# Nanobody substitutions against Nocardia dihydrofolate reductase

One loop phenylalanine dominates this site on Nocardia dihydrofolate reductase, meeting all three CDRs of the starting nanobody. Every complex here is modelled, and every binding outcome is a prediction drawn from those models rather than a measurement.

Target sequence: MRKVIAAFKISADGKYGGPDGYADWVESWPEDFGSWLTTQIDACVLGAEFYPLYEQYWSQVEAAPDEIHPFSGRMPTAEDVEWSGFAAKTPHYVVSKTLKSVTWPNTRILPDLDAVAAMKREPGKDIYLIGGPSIAGAAIDAGLVDELRLIVYPLIVGDGKPLFSSAARHAMQLHTIEQLPEGRLSMVYGIGQ

Starting nanobody: QVQLQESGGGLVQAGGSLRLSCAASGRTDSIVGMGWFRQAPGKEREFVAAVVWFYGFRYYADSVKGRFTISRDNAKNTVFLQMNSLKPEDTAVYYCAGLEEIAFPTDESNYDYWGKGTQVTVSS

The predicted pose of the binder on its target:
Amino acid sequence: MRKVIAAFKISADGKYGGPDGYADWVESWPEDFGSWLTTQIDACVLGAEFYPLYEQYWSQVEAAPDEIHPFSGRMPTAEDVEWSGFAAKTPHYVVSKTLKSVTWPNTRILPDLDAVAAMKREPGKDIYLIGGPSIAGAAIDAGLVDELRLIVYPLIVGDGKPLFSSAARHAMQLHTIEQLPEGRLSMVYGIGQ
Amino acid sequence: QVQLQESGGGLVQAGGSLRLSCAASGRTDSIVGMGWFRQAPGKEREFVAAVVWFYGFRYYADSVKGRFTISRDNAKNTVFLQMNSLKPEDTAVYYCAGLEEIAFPTDESNYDYWGKGTQVTVSS
Repeated sequence: MRKVIAAFKISADGKYGGPDGYADWVESWPEDFGSWLTTQIDACVLGAEFYPLYEQYWSQVEAAPDEIHPFSGRMPTAEDVEWSGFAAKTPHYVVSKTLKSVTWPNTRILPDLDAVAAMKREPGKDIYLIGGPSIAGAAIDAGLVDELRLIVYPLIVGDGKPLFSSAARHAMQLHTIEQLPEGRLSMVYGIGQ
Repeated sequence: QVQLQESGGGLVQAGGSLRLSCAASGRTDSIVGMGWFRQAPGKEREFVAAVVWFYGFRYYADSVKGRFTISRDNAKNTVFLQMNSLKPEDTAVYYCAGLEEIAFPTDESNYDYWGKGTQVTVSS
């Protein structure tokens, strides 16, 4: 069976971002996930609210990898460029009952998480559940997520968006932990095995 | 179409605080960011602050850094500008603006929708 992998960057007090969902401590989302994203997975799953901006952002990085990006205000990193090329060629699946169309040719609309469960039974590499946190929590509750990867930053946000505000309780098994530069921690947990 | 409505302007003494709101209505799912601009009498409109929906990146003009904070509510149709330590130089009409596509949020020419503005007057 293919694994479903969720990955997030959080504060030490478990926040995905500040009160408006902004994680001002994250400069490059792909940076710490490295080559495992591009060598281990062959499909991406994400929520409908996130997809339109996700597609626009990474298309712009791919088209102009040596220019300052308007939203980040900085040059793409090598990891950003690698991800942009990989994402442009990799199937994406947007979970939605209401979205009617998508613009990327490698993207399809799935009606629900049962369709993701069906994908796990087909041959292939692992599946990256990009998020957001709400669909990831629902997928964990449905028993679909096999692995949760966390990069923990050394700060307390306080008033902010908790990563899984409505998910049920789940026990996890620590598979690996690695100390990263600047006081960050990389943790990989197995869920439900 | 998107309509933007500012509120919260008024008269305040120097050193005081105001909180501006900008509510978006209509086809708000097309908006990817919102910003505040201001225009003092006899001056060109200038950038104040912006927040964009992807990763929540935020931008501030140097003249307001540390004093003003832009935020977005959980319902995502309203942004706020918290203005602290107000100075007479902050007196202006404040405009809310909406971005439809990823572009530099500090450049007013990139904004697709504009509110009618709200007056902020800071007296000494």

Numbering runs sequentially along each chain, and substitutions always belong to the binder. In CDR2, binder F54 sits among target F50, L53, Y54, Y57 and F71, the loop phenylalanine. In CDR3, binder I102 reaches from helical target residues L53, Q56 and Q60 to P70 and F71. Each step modifies the template, the best design so far.

## Step 1: E101R/F104Y

E101R/F104Y, placed in the starting design, shifts predicted binding favorably and gives the new template. In CDR3, Y104 keeps target P70 and trades packing on I68 for a hydrogen bond to its backbone. Position 101 only grazes target Q56 either way, and neither substitution is isolated.

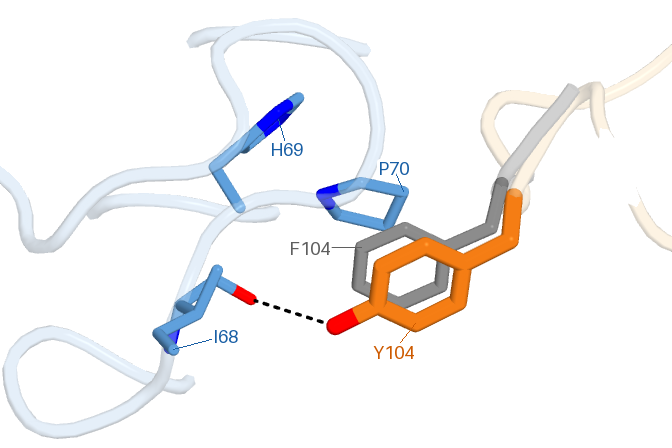
F104Y beside target I68, H69 and P70, with the old side chain gray, the new one orange and target residues blue. These views use one predicted model apiece and draw its polar contacts as dashes; the text counts only contacts that most of the models share.

## Step 2: V32A/G56L

V32A/G56L sharply weakens predicted affinity and is dropped. The variant has no reliable placement. Alanine may lose the CDR1 valine's contact with target L53, while leucine may crowd CDR2 near target Y22.

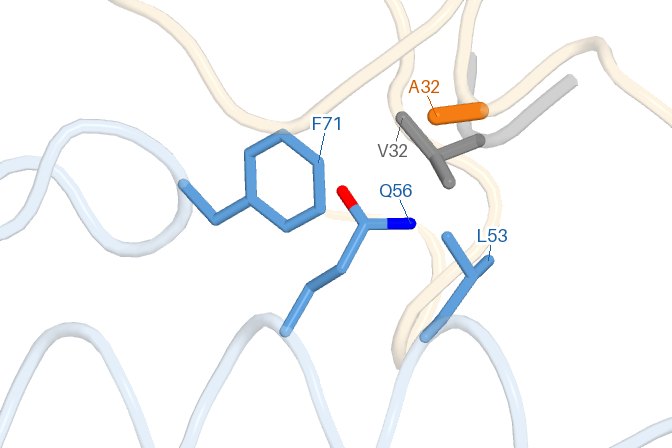
V32A with target L53, Q56 and F71.

## Step 3: Y55L/A103G/Y104F

For Y55L/A103G/Y104F, modelled binding is weaker than that of the template, which stays. The changes replace the ring lying on target W29 and remove the hydroxyl near target I68, and glycine may loosen CDR3. With the pose uncertain, the cause is unresolved.

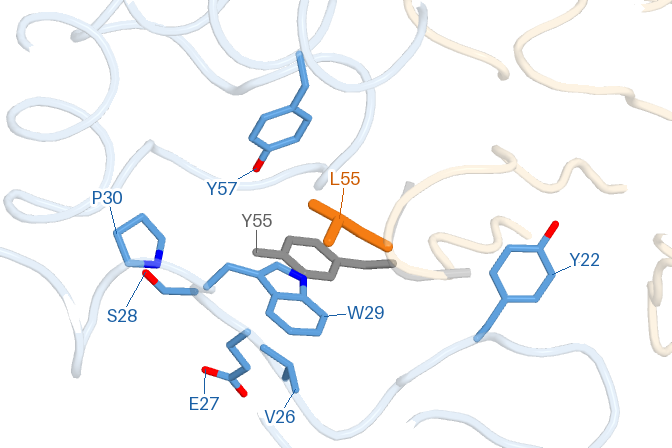
Y55L near target Y22, W29 and Y57.

## Step 4: A103Y/Y104I

A103Y/Y104I sends predicted affinity far down and is set aside. No dependable pose emerges. Tyrosine may be too bulky where A103 skims target P70 and F71, and isoleucine cannot reproduce the side-chain hydrogen bond to target I68.

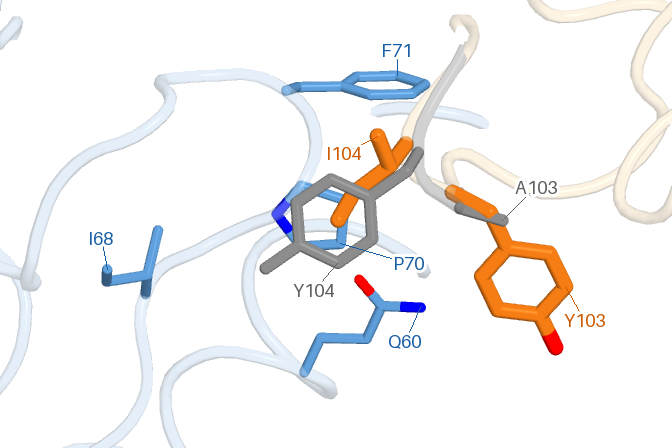
A103Y/Y104I laid onto the earlier pose, with target Q60, I68, P70 and F71.

## Step 5: Y55L/E100D/Y104F

Introducing Y55L/E100D/Y104F shifts computed binding favorably, and all three carry forward. L55 still rests on target W29, F104 again covers target I68 and P70, and D100 has no lasting contact. Step 3 shares two of these substitutions, so the difference lies in keeping A103, adding D100, or both.

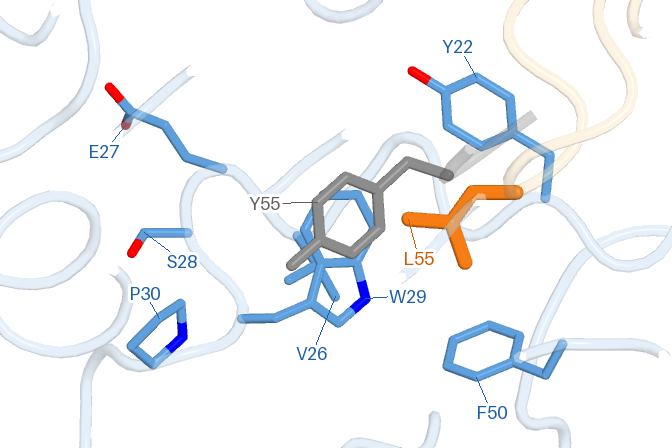
Y55L with target Y22, W29 and F50.

## Step 6: V52F/P105W

V52F/P105W greatly reduces expected affinity and is not kept. In the template, V52 lies against target F71 and P105 brushes target P70 and F71. Two large rings may overfill this space, though the variant cannot be placed reliably.

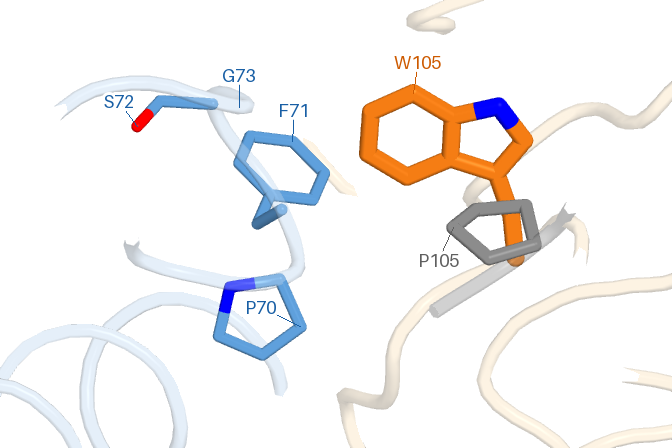
P105W beside target P70, F71, S72 and G73.

## Step 7: F57Y/R58H

The F57Y/R58H variant is predicted to bind more strongly than the template and replaces it. Binder Y57 preserves ring packing against target Y22, F71 and S72. H58 exchanges the salt bridge with target D20 for a hydrogen bond and adds contact with target Y22. A compact polar ring plausibly suits this acidic and aromatic patch, but the two substitutions cannot be credited separately.

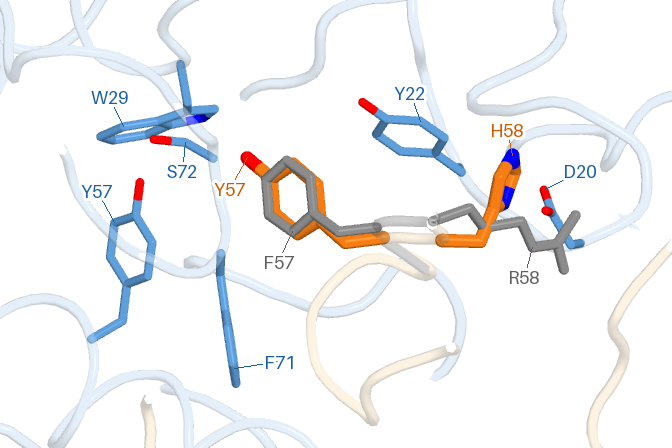
F57Y/R58H with target D20, Y22, F71 and S72.

## Step 8: F54Y/I102P

Placed in the template, F54Y/I102P shifts predicted binding very unfavorably and is dropped. Binder Y54 keeps its neighbors and adds a hydrogen bond to target W58. P102, however, loses target L53, Q60 and P70. That loss, or the cost of burying a hydroxyl, may outweigh the new bond.

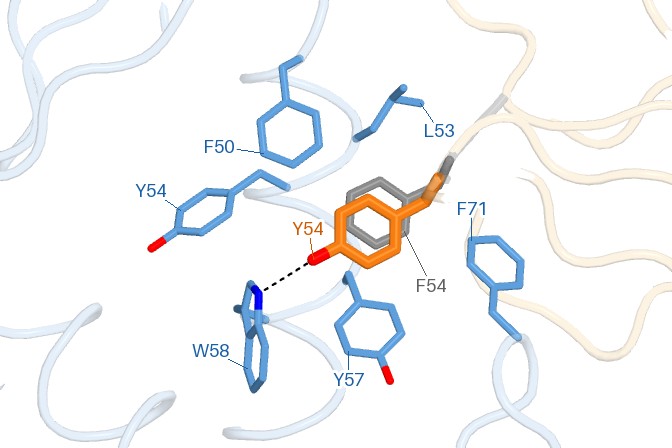
F54Y among target F50, L53, Y54, Y57, W58 and F71.

## Step 9: V52I/L99R/I102L

V52I/L99R/I102L severely weakens modelled affinity, so the template stands. All three positions border target F71, where an added charge or altered branching could disturb the fit. There is no trustworthy pose to distinguish these possibilities.

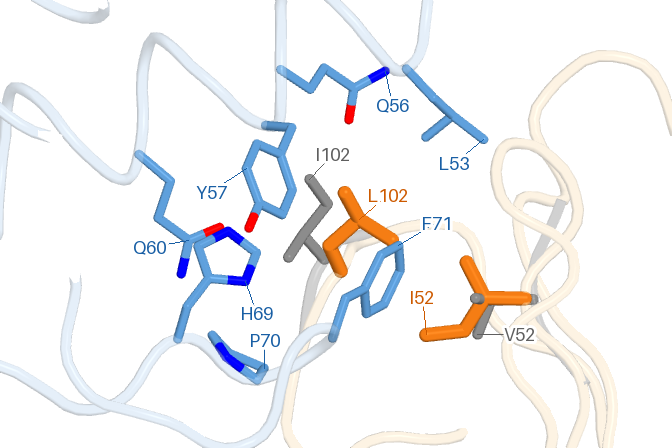
V52I and I102L laid onto the earlier pose, with target L53, Q56, Q60, P70 and F71.

## Step 10: F54P/I102V

With F54P/I102V, computed binding is far weaker than the template's, and the pair is rejected. P54 keeps target F50 and L53 but loses Y54, Y57 and F71, while V102 no longer reaches target L53. The smaller side chains appear to underfill the hydrophobic center.

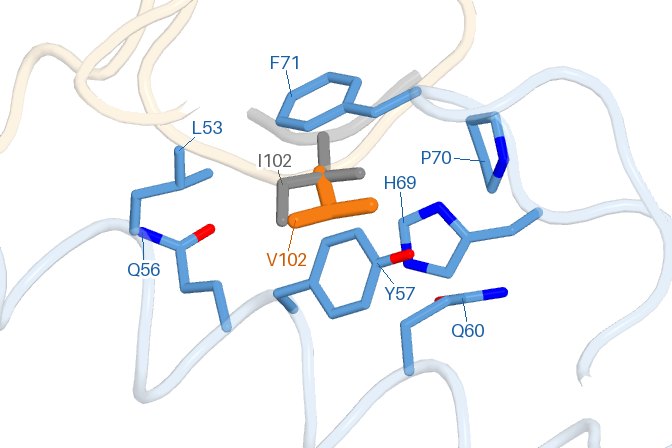
I102V with target L53, Q56, Q60, P70 and F71.

## Step 11: W53N/G56Y/Y59R

For W53N/G56Y/Y59R, predicted affinity is sharply down, and the template stays. N53 meets target L53, and Y56 meets target G21 and Y22. R59 bonds to the backbone of target P70, giving up tyrosine's packing and hydrogen bond with target F71. The new contacts may be poor compensation.

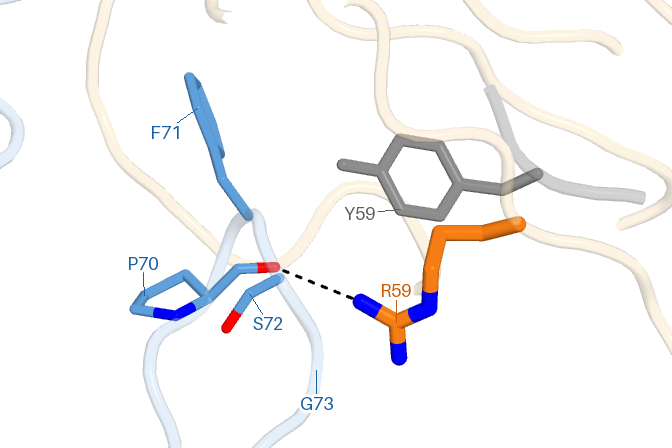
Y59R beside target P70, F71, S72 and G73.

## Step 12: F54Y/L55W/I102N

Adding F54Y/L55W/I102N makes modelled binding much less favorable, and none is retained. Binder Y54 again bonds to target W58, and W55 reaches target Y16 as well as F50. N102 hydrogen-bonds to target H69 and the Q56 backbone but loses packing on L53, Q56 and P70. Polar bonds seem not to repay lost hydrophobic contact here.

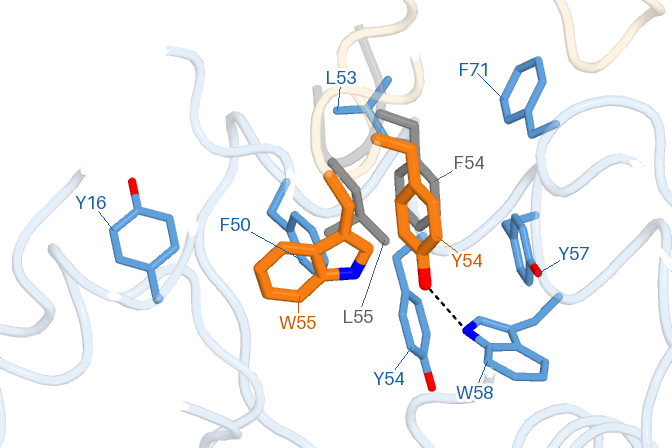
F54Y and L55W with target Y16, F50, W58 and F71.

## Step 13: Y57D/Y59F

Y57D/Y59F strongly lowers predicted affinity and is discarded. The pose is uncertain, but aspartate replaces a ring beside target Y22 and F71 with a charge, and F59 lacks the hydroxyl for bonding to the target F71 backbone.

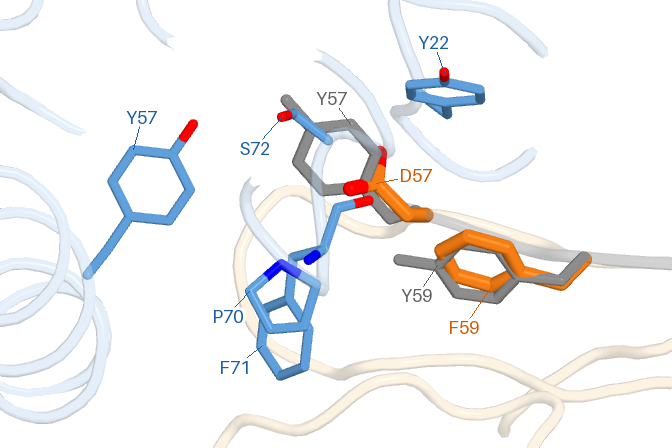
Y57D/Y59F laid onto the earlier pose, with target Y22, P70, F71 and S72.

## Step 14: Y57L/F104V

The Y57L/F104V variant is expected to bind far more weakly than the template, which remains. It settles into no clear pose. Smaller aliphatic groups may fail to cover target Y22 and F71 from CDR2, and I68 and P70 from CDR3.

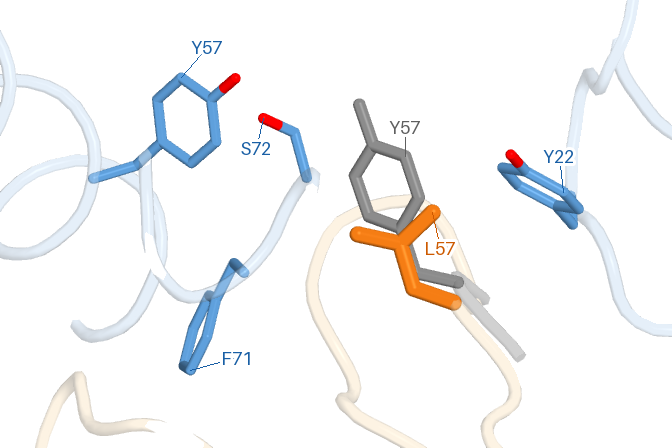
Y57L with target Y22, Y57, F71 and S72.

## Step 15: W53F/L55Y

W53F/L55Y takes computed affinity steeply down and is dropped. Position 53 still only skims target L53. Y55 keeps target F50, adds W29 and forms a backbone hydrogen bond with target Y22. These contacts do not explain the decline.

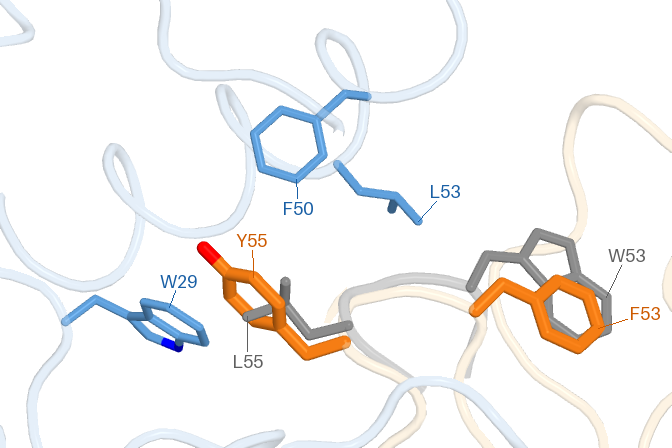
W53F/L55Y with target W29, F50 and L53.

## Step 16: W53Y/Y59M/L99A

In the template, W53Y/Y59M/L99A shifts predicted binding very unfavorably and is not adopted. Methionine cannot supply tyrosine's bond to the target F71 backbone, while W53 and L99 have only marginal contacts to lose. That suggests a role for position 59, without a reliable pose to confirm it.

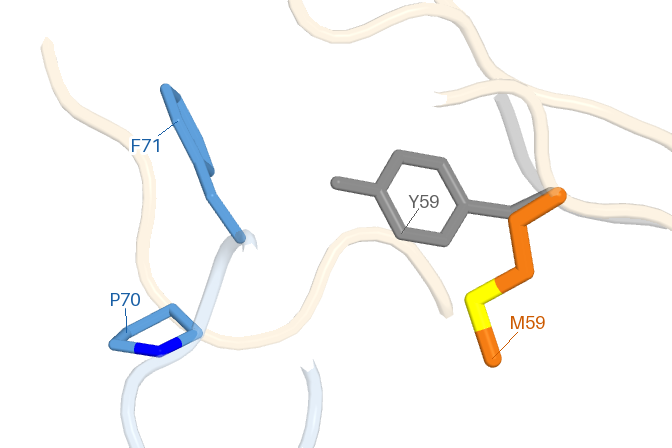
Y59M laid onto the earlier pose, with target P70 and F71.

## Step 17: G56A/Y57N

G56A/Y57N greatly weakens expected affinity and is set aside. A56 just brushes target Y22. N57 hydrogen-bonds to target Y22 and the S72 backbone, but both it and binder Y59 lose packing on target F71, a plausible source of the penalty.

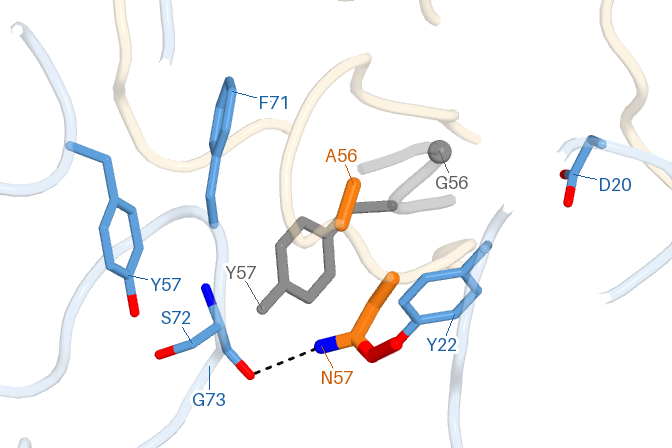
G56A/Y57N with target D20, Y22, F71 and S72.

## Step 18: F54V/Y57W

For F54V/Y57W, modelled binding is far weaker than that of the template, which is kept. No convincing pose forms. Valine may underfill the cluster around target F50 and Y54, and tryptophan may be too large beside target Y22 and F71.

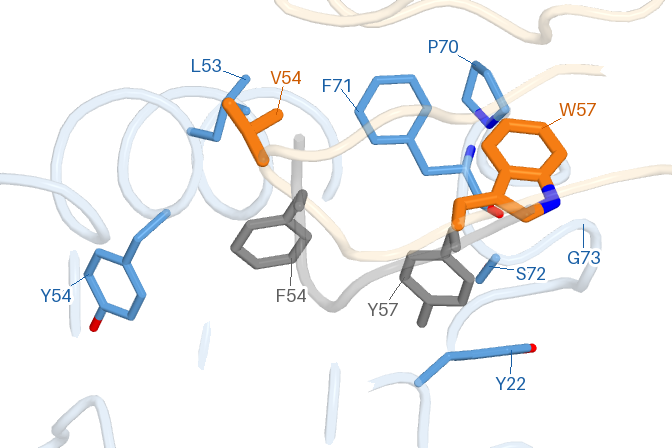
F54V/Y57W laid onto the earlier pose, with target Y22, L53, Y54 and F71.

## The design with Y55L/F57Y/R58H/E100D/E101R

The step 7 template is the overall best. Its predicted binding is far better than the starting design's, and its interface is modelled with moderate confidence.

Final nanobody: QVQLQESGGGLVQAGGSLRLSCAASGRTDSIVGMGWFRQAPGKEREFVAAVVWFLGYHYYADSVKGRFTISRDNAKNTVFLQMNSLKPEDTAVYYCAGLDRIAFPTDESNYDYWGKGTQVTVSS

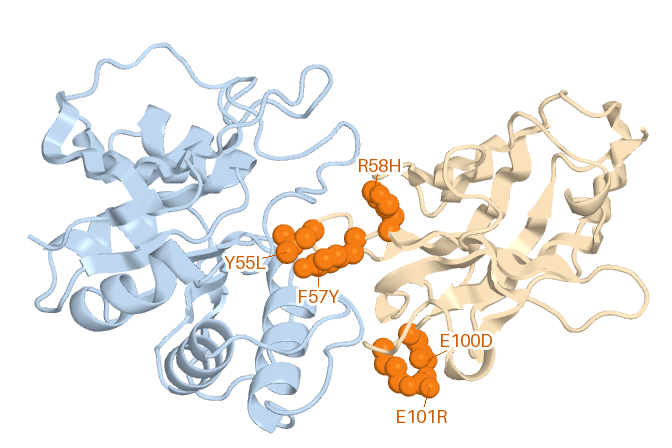
The final complex, with the target pale blue, the binder pale orange and side chains that differ from the start as orange spheres.

## What the predictions favor

The predictions favor enclosing target F71 in closely fitted hydrophobic and aromatic side chains. On the binder, that means phenylalanine at 54, isoleucine at 102, compact V52 and P105, and tyrosines at 57 and 59, the latter bonding to the target backbone. Around this center, the preferred design sets V32 on target L53, L55 on target F50, H58 at target D20 and Y22, and an aromatic ring at 104 over target I68 and P70.

Because substitutions always come in groups, these preferences are inferences. The models argue against shrinking 54 or 102, making either more polar, removing the rings at 57, 59 or 104, and enlarging V52 or G56. Extra hydrogen bonds do not rescue the variants that give up central packing.